# Fitting a minibinder to a bacterial DNA-binding protein

The surface this binder covers is a helix and its neighbouring loops in the C-terminal part of a bacterial DNA-binding protein. It mixes exposed hydrophobic side chains with polar groups and open backbone. The binder is a helical protein of 93 residues.

Target sequence: MFKQKYIITVESETPPKICLGDSIHGTTVIALESEQYPDLVDVAWLAKRFQMSRASISAKINCFNVGGPRKQLFDPNVVIPILKTNLTNRRGRKRIN

Starting binder: SILEELKKYIDKLEELAKILREKGEDNKANIISSIVKAFKAAKASKEPVEIYKRIAKLAKYIIENKVSKKTDDEIVKEAKSLLDEILEIIESQ

A model of the two together, with the target as the first chain:
């Protein structure tokens, strides 16, 4: 037997009063994420979030770099949707690890 | 809807990228195509109009600094004009 993870997206004017470890109808809250991102993110931040190599991230979004040549910086609100689309366009092939 | 009106301008940007590619301007075409891809990806977002505004502002910067090097051709001028129209529509809300 294994546990599956489910994701719930909610809208509210204030942060919901939910904590890690809370029980919601018999399920345990194991992650809480806000859609608000830092104003600018680097390649390492994106690579970790998408579990992709830094080279793959940079190749896909290089034209949107607003930083310098030594440090690439991106608006996550612009580039995150692009990176999500690339994951979907790989035909959704997933490995069970 | 505002997204349907904005789609008209995004489609015109995509056509400009095709024209640039047919003329052998592959680097310029790739940049414009990346901008179009960003708009299309943003459509599925929670607040696509806000992201469209960010994309349009960023795209103008990209075109000024990575496509046009002080000498504008007509296709680049038209791309900038389309981005200005997108911003005008969004900011008139």
């Amino acid at each position: 037997m294994f546990k599956q993870k489910y994701i719930i997206t909610v809208e509210s004017e204030t942060p919901p009063k939910i904590c890690l470890g809370d029980s919601i109808h018999g399920t345990t809250v194991i992650a809480l994420e806000s859609e608000q991102y830092p104003d600018l993110v680097d390649v390492a931040w994106l690579a970790k979030r998408f579990q992709m190599s830094r080279a793959s991230i940079s190749a896909k979004i290089n034209c949107f770099n607003v930083g310098g040549p030594r440090k690439q910086l991106f608006d996550p609100n612009v580039v995150i949707p692009i990176l999500k689309t690339n994951l979907t366009n790989r035909r959704g092939r997933k490995r069970i690890n | 809807s505002i997204l349907e009106e904005l789609k008209k301008y995004i489609d015109k940007l995509e056509e400009l990228a095709k024209i640039l590619r047919e003329k052998g301007e592959d680097n310029k075409a790739n940049i414009i195509s990346s901008i179009v891809k960003a708009f299309k990806a943003a459509k599925a977002s929670k607040e696509p109009v806000e992201i469209y505004k960010r994309i349009a502002k960023l795209a103008k910067y990209i075109i000024e600094n990575k496509v046009s090097k002080k000498t504008d051709d007509e296709i680049v001028k038209e791309a900038k004009s389309l981005l200005d129209e997108i911003l005008e529509i969004i900011e008139s809300q």

All the structures and effects below come from a model that predicts structure, not from measurement, and real binding may differ.

At the start, the binder's helix 2 lays Ser34, Ala38 and Ala41 across the target's Phe64, Pro81 and Ile82. Helix 3 covers the target's Phe64 and Val78, with polar contacts from binder residues Arg54 and Lys66. Each variant makes a pair of changes to the working design, the best binder so far, and is set aside unless it improves on it.

## The patch around the target's Phe64 and Val78

What happens when helix 3 takes Ile51Thr and Leu58Asn? Predicted binding is greatly reduced. Leu58 lies against the target's Phe64 and Val78, while Ile51 just brushes the target's Asn77. Both replacements are more polar, but the model cannot place the variant reliably, so the contacts cannot say which matters.

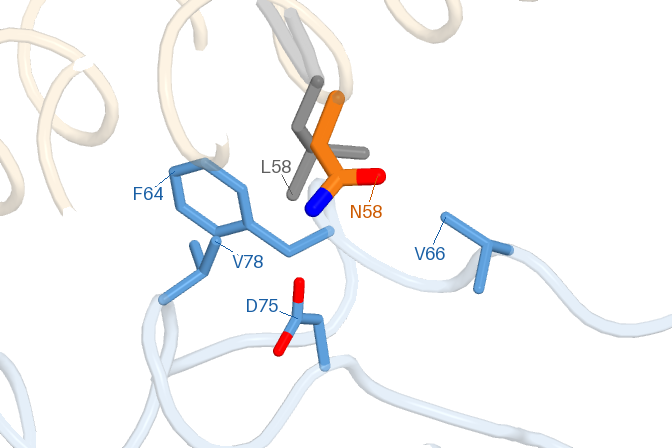
Leu58Asn near the target's Phe64, Val66, Asp75 and Val78, with the old side chain gray, the new one orange and target residues blue. The close-ups each come from a single predicted structure, whose polar contacts are dashed; the text counts only contacts that most of the models share.

How does the binder respond to Ser45Gly with Ile62Asn? It is expected to be a much weaker binder, with no dependable pose. Ser45 only grazes the target's Pro81, but Ile62 rests on the target's Phe64. An amide may be a poor partner for that ring here, and glycine may also loosen the end of helix 2.

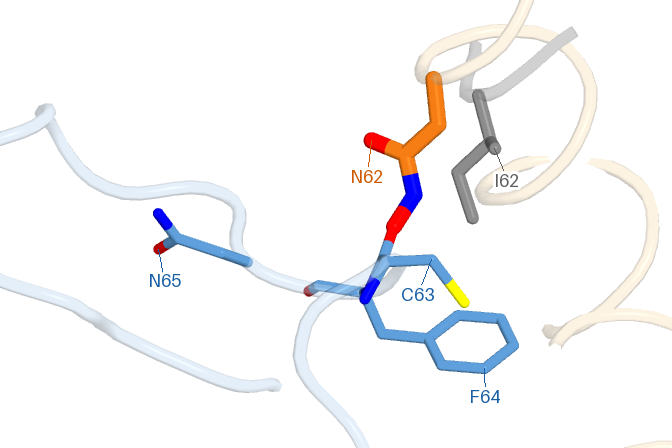
Ile62Asn beside the target's Cys63, Phe64 and Asn65.

What about Ala42Gly and Ile55Leu? The pair is expected to reduce affinity sharply. Ala42 sits at the edge of the target's Pro81, and Ile55 presses on the target's Val78. The variant has no clear placement. Leucine branches differently from isoleucine and glycine makes a helix more flexible, so either could spoil a close fit.

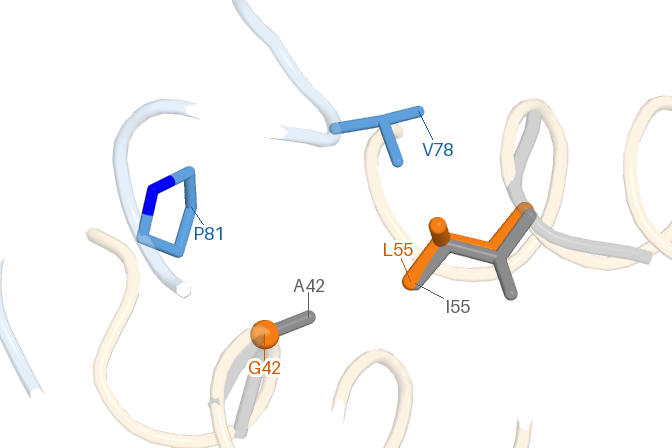
Ile55Leu and Ala42Gly, laid onto the earlier pose, with the target's Val78 and Pro81.

## The face of helix 2

Do Lys37Phe and Ala44Glu, both in helix 2, make a difference? Predicted binding is improved, and this variant becomes the working design. Lys37 has no lasting contact with the target, whereas Phe37 settles against the target's Ile82, Thr85 and Ile96. Position 44 makes no regular contact before or after. The ring covering more nonpolar surface is therefore the likelier cause, though it is not tested alone.

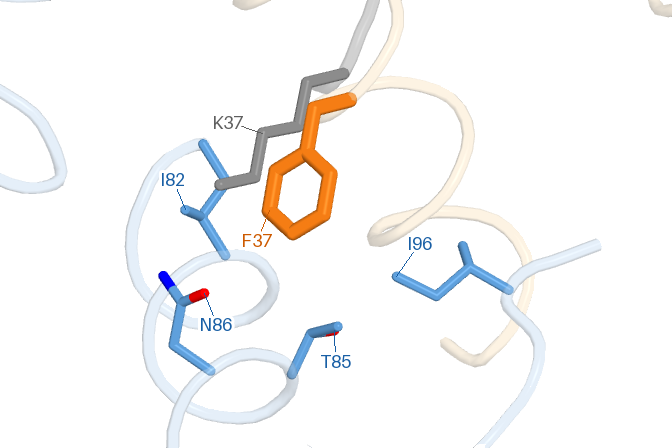
Lys37Phe among the target's Ile82, Thr85, Asn86 and Ile96.

Where do Phe37Asn and Ala42Arg lead? To a far weaker predicted binder, which the model cannot dock with confidence. Asparagine replaces the ring that covers the target's Ile82, Thr85 and Ile96, and a long, charged arginine arrives beside the target's Pro81. Lost packing and crowding are both plausible.

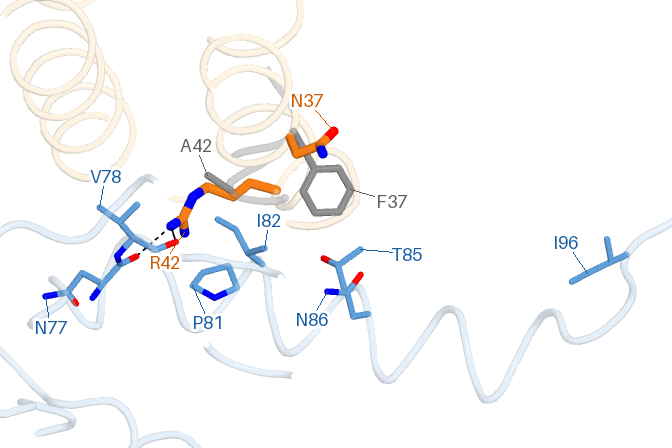
Phe37Asn and Ala42Arg along the target's Asn77, Val78, Pro81, Ile82, Thr85, Asn86 and Ile96.

And if the changes are Phe37His and Leu58Phe? Predicted binding falls steeply, and no reliable pose emerges. Histidine keeps a ring at position 37 but is more polar, which may suit the target's Ile82 less well. Phenylalanine may also be too bulky for the space Leu58 fills against the target's Phe64 and Val78.

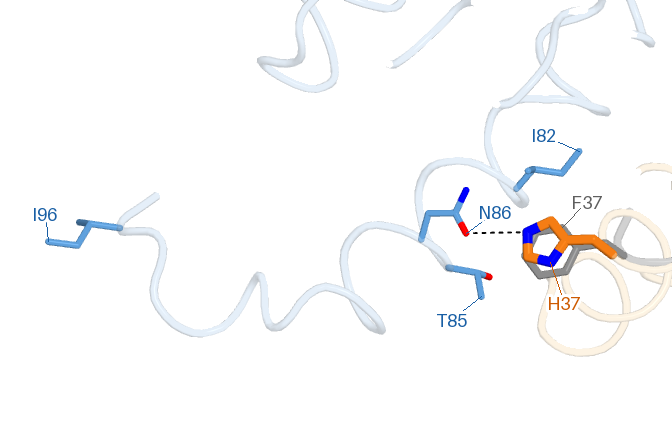
Phe37His near the target's Ile82, Thr85, Asn86 and Ile96.

## The target's helix and the rim of the site

What comes of Ala42Val with Ile51Gln? The variant is expected to be a weaker binder. Val42 packs on the target's Pro81, which alanine only skims. Gln51 trades light contact with the target's Asn77, Val78 and Pro81 for a hydrogen bond to the Asn77 backbone, and the binder's Arg54 gains contact with the target's Val78. These gains do not explain the result, and they show that added contacts need not mean a better prediction.

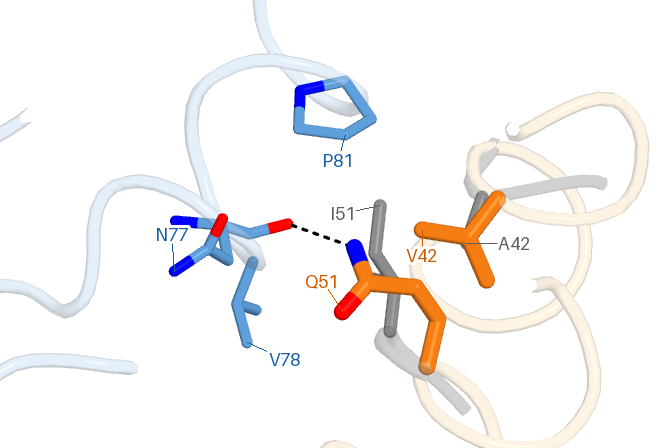
Ile51Gln and Ala42Val beside the target's Asn77, Val78 and Pro81.

How do Ile31Asn and Ile51Leu fare? They are expected to reduce affinity greatly, leaving the pose uncertain. Ile31 makes no consistent target contact, and Ile51 only skims the target's Asn77, Val78 and Pro81. So little contact hardly accounts for the loss, although an asparagine at 31 might disturb the binder's own packing.

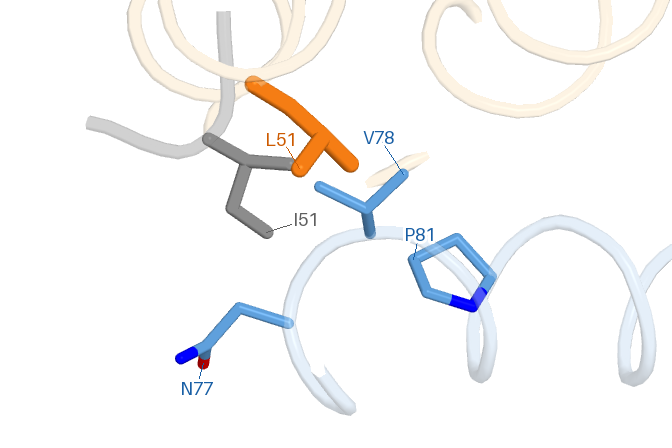
Ile51Leu next to the target's Asn77, Val78 and Pro81.

What is the effect of Ile35Thr and Lys40Ala in helix 2? Predicted binding is reduced. Thr35 grazes the target's Phe64 much as isoleucine does, but Ala40 gives up the contact that lysine's long chain makes with the target's Ile96. The binder's Lys66 also loses its hydrogen bond to the backbone of the target's Cys63, so the cost may be spread across the site.

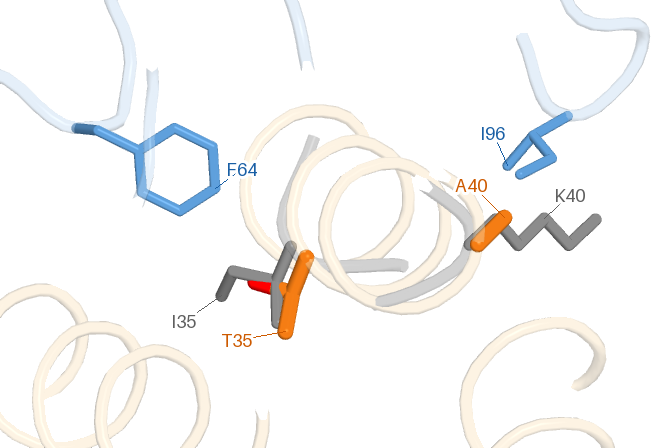
Lys40Ala and Ile35Thr with the target's Phe64 and Ile96, the old binder laid onto the new pose.

What follows from Lys40Leu and Arg54Tyr? A much weaker binder is expected, and its placement is unresolved. Lys40 lies on the target's Ile96, while Arg54 forms a salt bridge with the target's Asp75 and rests against Asn77. Tyrosine cannot supply that positive charge, a likely cost, though the leucine may contribute.

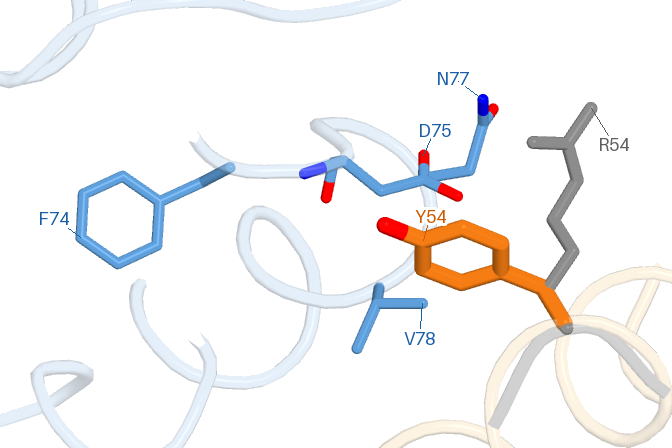
Arg54Tyr, laid onto the earlier pose, with the target's Phe74, Asp75, Asn77 and Val78.

How does the design take Ile35Arg with Ile51Met? Predicted binding is heavily reduced, with no trustworthy pose. Both isoleucines touch the target only lightly, Ile35 at Phe64 and Ile51 at Asn77, Val78 and Pro81. Arginine may be hard to accommodate beside that hydrophobic patch, and flexible methionine may fill its space differently.

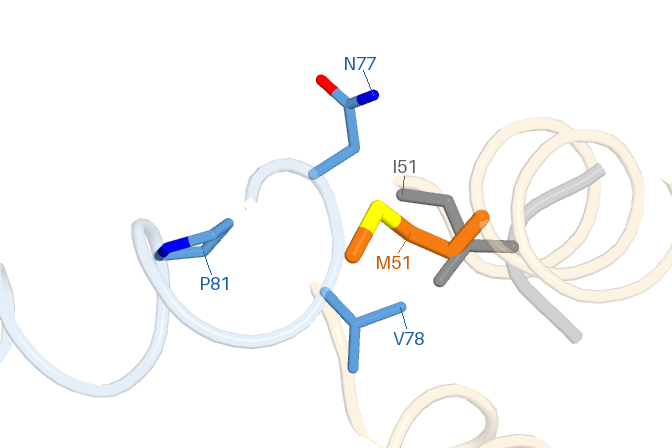
Ile51Met by the target's Asn77, Val78 and Pro81.

What do Ala41Lys and Leu58Asn do together? They are expected to lower affinity by a wide margin, and the model finds no convincing placement. Ala41 fits against the target's Pro81 and Ile82, where a long, charged chain may be awkward. Asn58 also replaces the leucine on the target's Phe64 and Val78, and the two effects cannot be separated here.

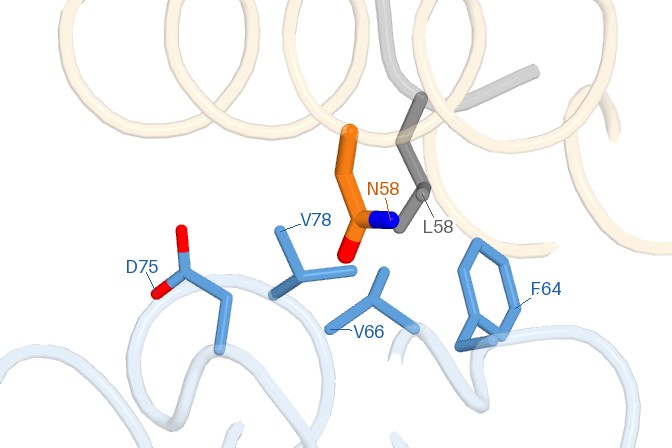
Leu58Asn with the target's Phe64, Val66, Asp75 and Val78.

What results from Phe37Ser and Ile63Val? The model predicts a weaker binder. Serine keeps none of the ring's packing on the target's Ile82, Thr85 and Ile96, while binder position 63 has no regular target contact with either residue. This again suggests that a large hydrophobic side chain suits position 37.

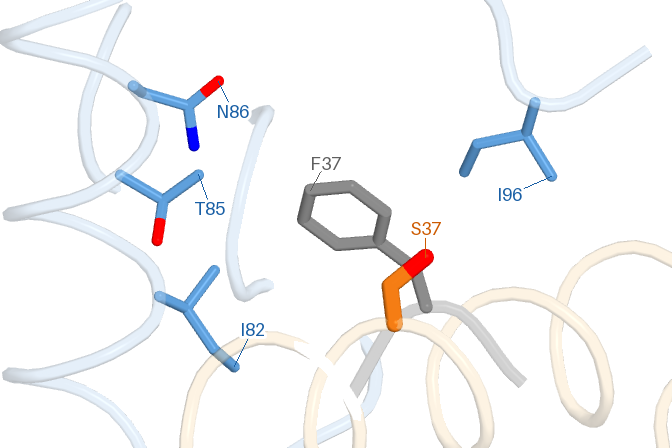
Phe37Ser facing the target's Ile82, Thr85, Asn86 and Ile96.

## Helix 3, its neighbours and the target's loops

How does the prediction move with Ala42Leu and Lys66Leu? Predicted binding is greatly reduced, and the pose becomes unreliable. In the working design, Lys66 hydrogen-bonds to the backbone of the target's Cys63 and Asn65, which a leucine side chain cannot do. Leu42 also adds bulk beside the target's Pro81.

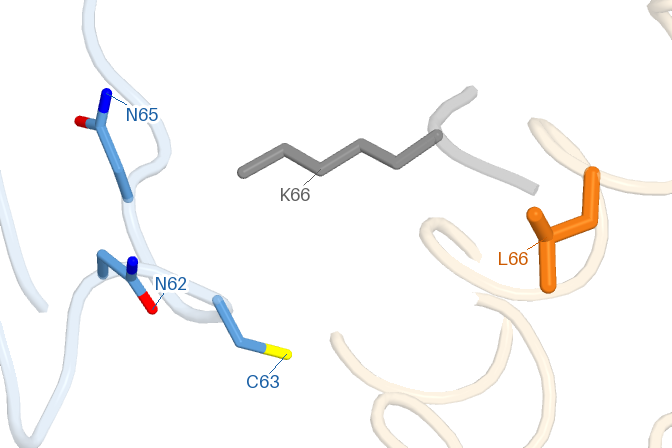
Lys66Leu, laid onto the earlier pose, near the target's Asn62, Cys63 and Asn65.

What happens when Lys46Gly, in the loop before helix 3, accompanies Leu58Asn? The pair is expected to enhance affinity, and both changes enter the working design. Asn58 keeps contact with the target's Phe64 but leaves Val78, and position 46 has no steady contact either way. The pose shifts, bringing the binder's Glu47 onto the target's Pro81, Ile51 onto Asn77 and Tyr61 onto Val66.

Glycine may give the loop freedom to settle differently. Leu58Asn also appears in two much weaker predicted binders, so either its effect depends on its company or its earlier partners caused those losses.

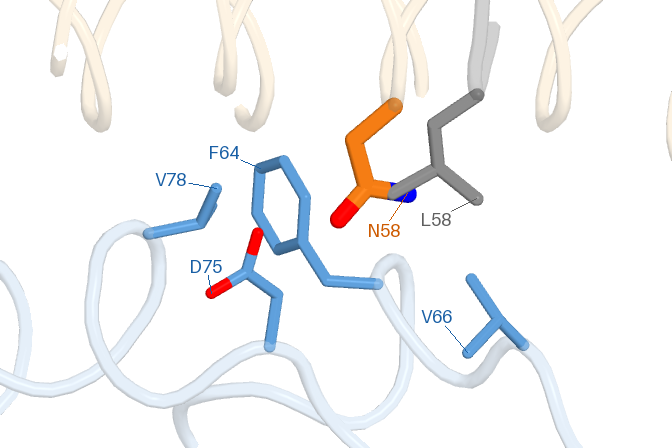
Leu58Asn amid the target's Phe64, Val66, Asp75 and Val78.

From this working design, what do Glu44Tyr and Ile51Met bring? A far weaker binder is expected, without a well-defined pose. Glu44 brushes the target's Thr85 and Leu87, and Ile51 now packs on the target's Asn77. Tyrosine could crowd the rim, or methionine could unsettle that packing. Every variant that replaces Ile51 lowers predicted binding, though always with a second change.

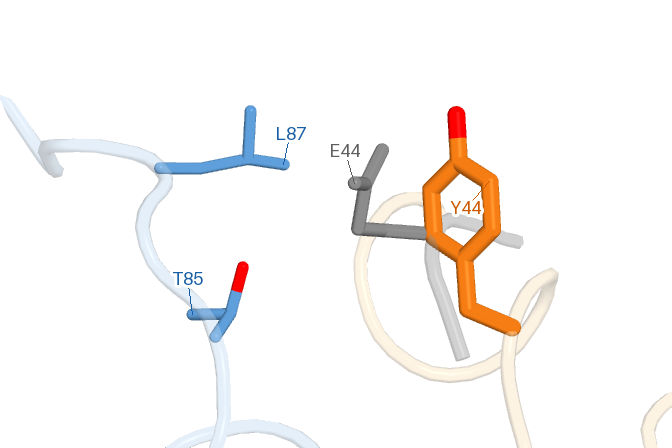
Glu44Tyr, laid onto the earlier pose, with the target's Thr85 and Leu87.

What about Glu5Ala in helix 1 together with Ala41Lys? Predicted binding is strongly reduced. Position 5 has no regular contact with the target before or after. Ala41 nestles against the target's Pro81, Ile82 and Thr85, and Lys41 keeps Pro81 and Ile82 but loses Thr85. With both Lys41 variants faring badly, this spot probably favors a small side chain.

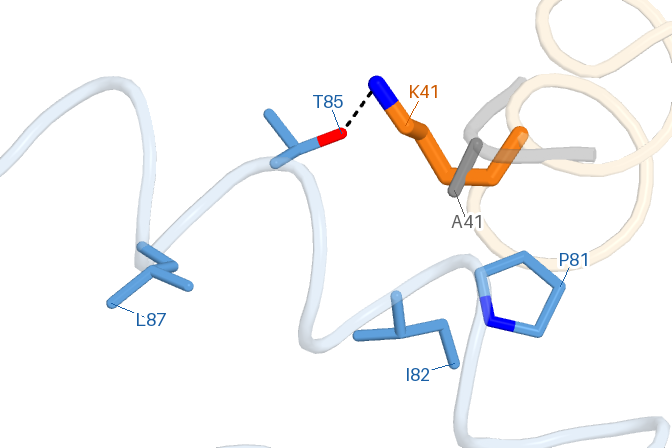
Ala41Lys against the target's Pro81, Ile82, Thr85 and Leu87.

How do Arg54Phe and Lys66Val affect the design? They are expected to reduce affinity severely, and the model cannot settle on a pose. Phenylalanine cannot form arginine's salt bridge with the target's Asp75, nor can valine's side chain bond to the backbone of the target's Cys63 and Asn65. Together with the earlier variants at these positions, this suggests that the polar contacts help position helix 3.

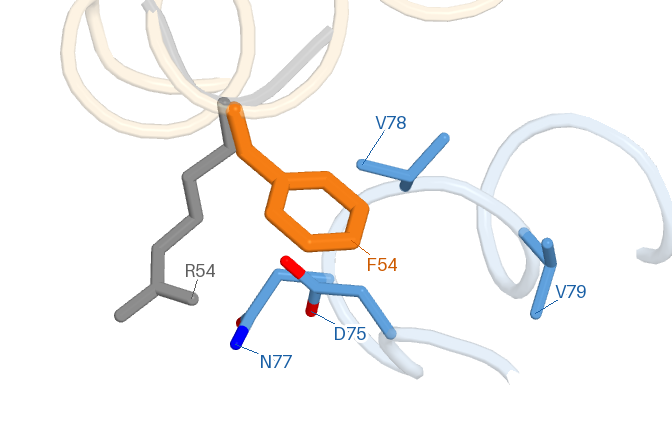
Arg54Phe, laid onto the earlier pose, with the target's Asp75, Asn77, Val78 and Val79.

What do Ile62Val and, in helix 4, Glu78Gln produce? The variant is expected to be a stronger binder and becomes the working design. Ile62 touches the target's Cys63 and Phe64, while the shorter Val62 keeps only Cys63. Binder position 78 makes no lasting target contact with either residue.

Elsewhere, the binder's Asn58 gains a hydrogen bond to the backbone of the target's Phe64, Ile35 packs on Phe64, and Asn30 reaches the target's Arg91. A smaller but still nonpolar residue at 62 may let these groups draw closer, although Glu78Gln could share the credit.

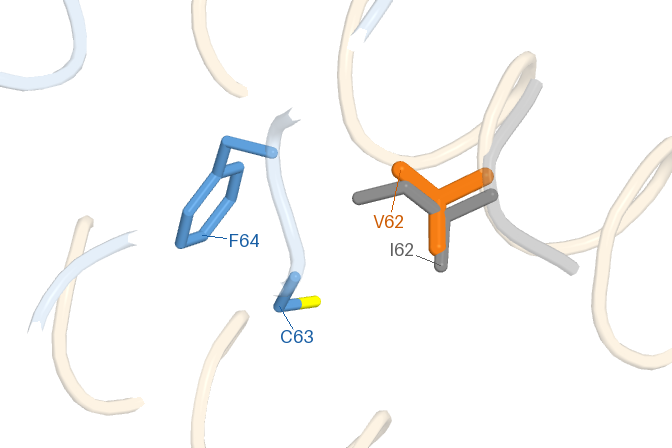
Ile62Val beside the target's Cys63 and Phe64.

## What the target asks of a binder

The best design overall carries Lys37Phe, Ala44Glu, Lys46Gly, Leu58Asn, Ile62Val and Glu78Gln. Its predicted binding is greatly improved over the start, and the model is confident in its interface.

Final binder: SILEELKKYIDKLEELAKILREKGEDNKANIISSIVFAFKAAKESGEPVEIYKRIAKNAKYVIENKVSKKTDDEIVKQAKSLLDEILEIIESQ

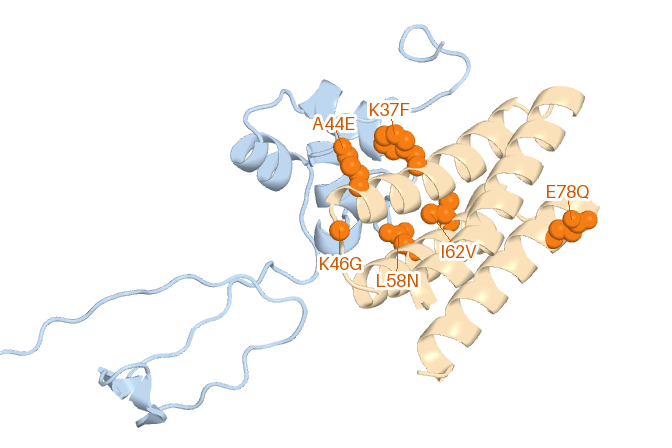
The whole final complex, with the target pale blue, the binder pale orange and side chains that differ from the start as orange spheres.

On helix 2, the predictions favor a large hydrophobic ring at position 37, which in the final design spreads over the target's Ile82, Thr85, Leu87, Thr88 and Asn89. They favor small side chains nearby, with Ala38 on the target's Phe64 and Ile82, Ala41 on Pro81, Ile82 and Thr85, and alanine kept at 42. The binder's Ile35 helps cover the target's Phe64. At the rim, its Ser34 and Glu44 hydrogen-bond to the target's Arg91 and Thr85.

On helix 3, they favor branched nonpolar residues: Ile51 at the target's Asn77, Ile55 at Val78 and Val62 at Cys63, with Tyr61 covering the target's Val66. With glycine in the preceding loop, Asn58 can both bond to the backbone of the target's Phe64 and pack on Phe64 and Val78. Long, positively charged side chains complete this face, Arg54 pairing with the target's Asp75 and Lys66 with the backbone of Cys63 and Asn65.

The predictions disfavor polar or small residues at 37, lysine at 41, replacements for Ala42 or Ile51, and the loss of the charged side chains at 54 and 66. Because every change comes in a pair, these warnings are firmest where several variants agree.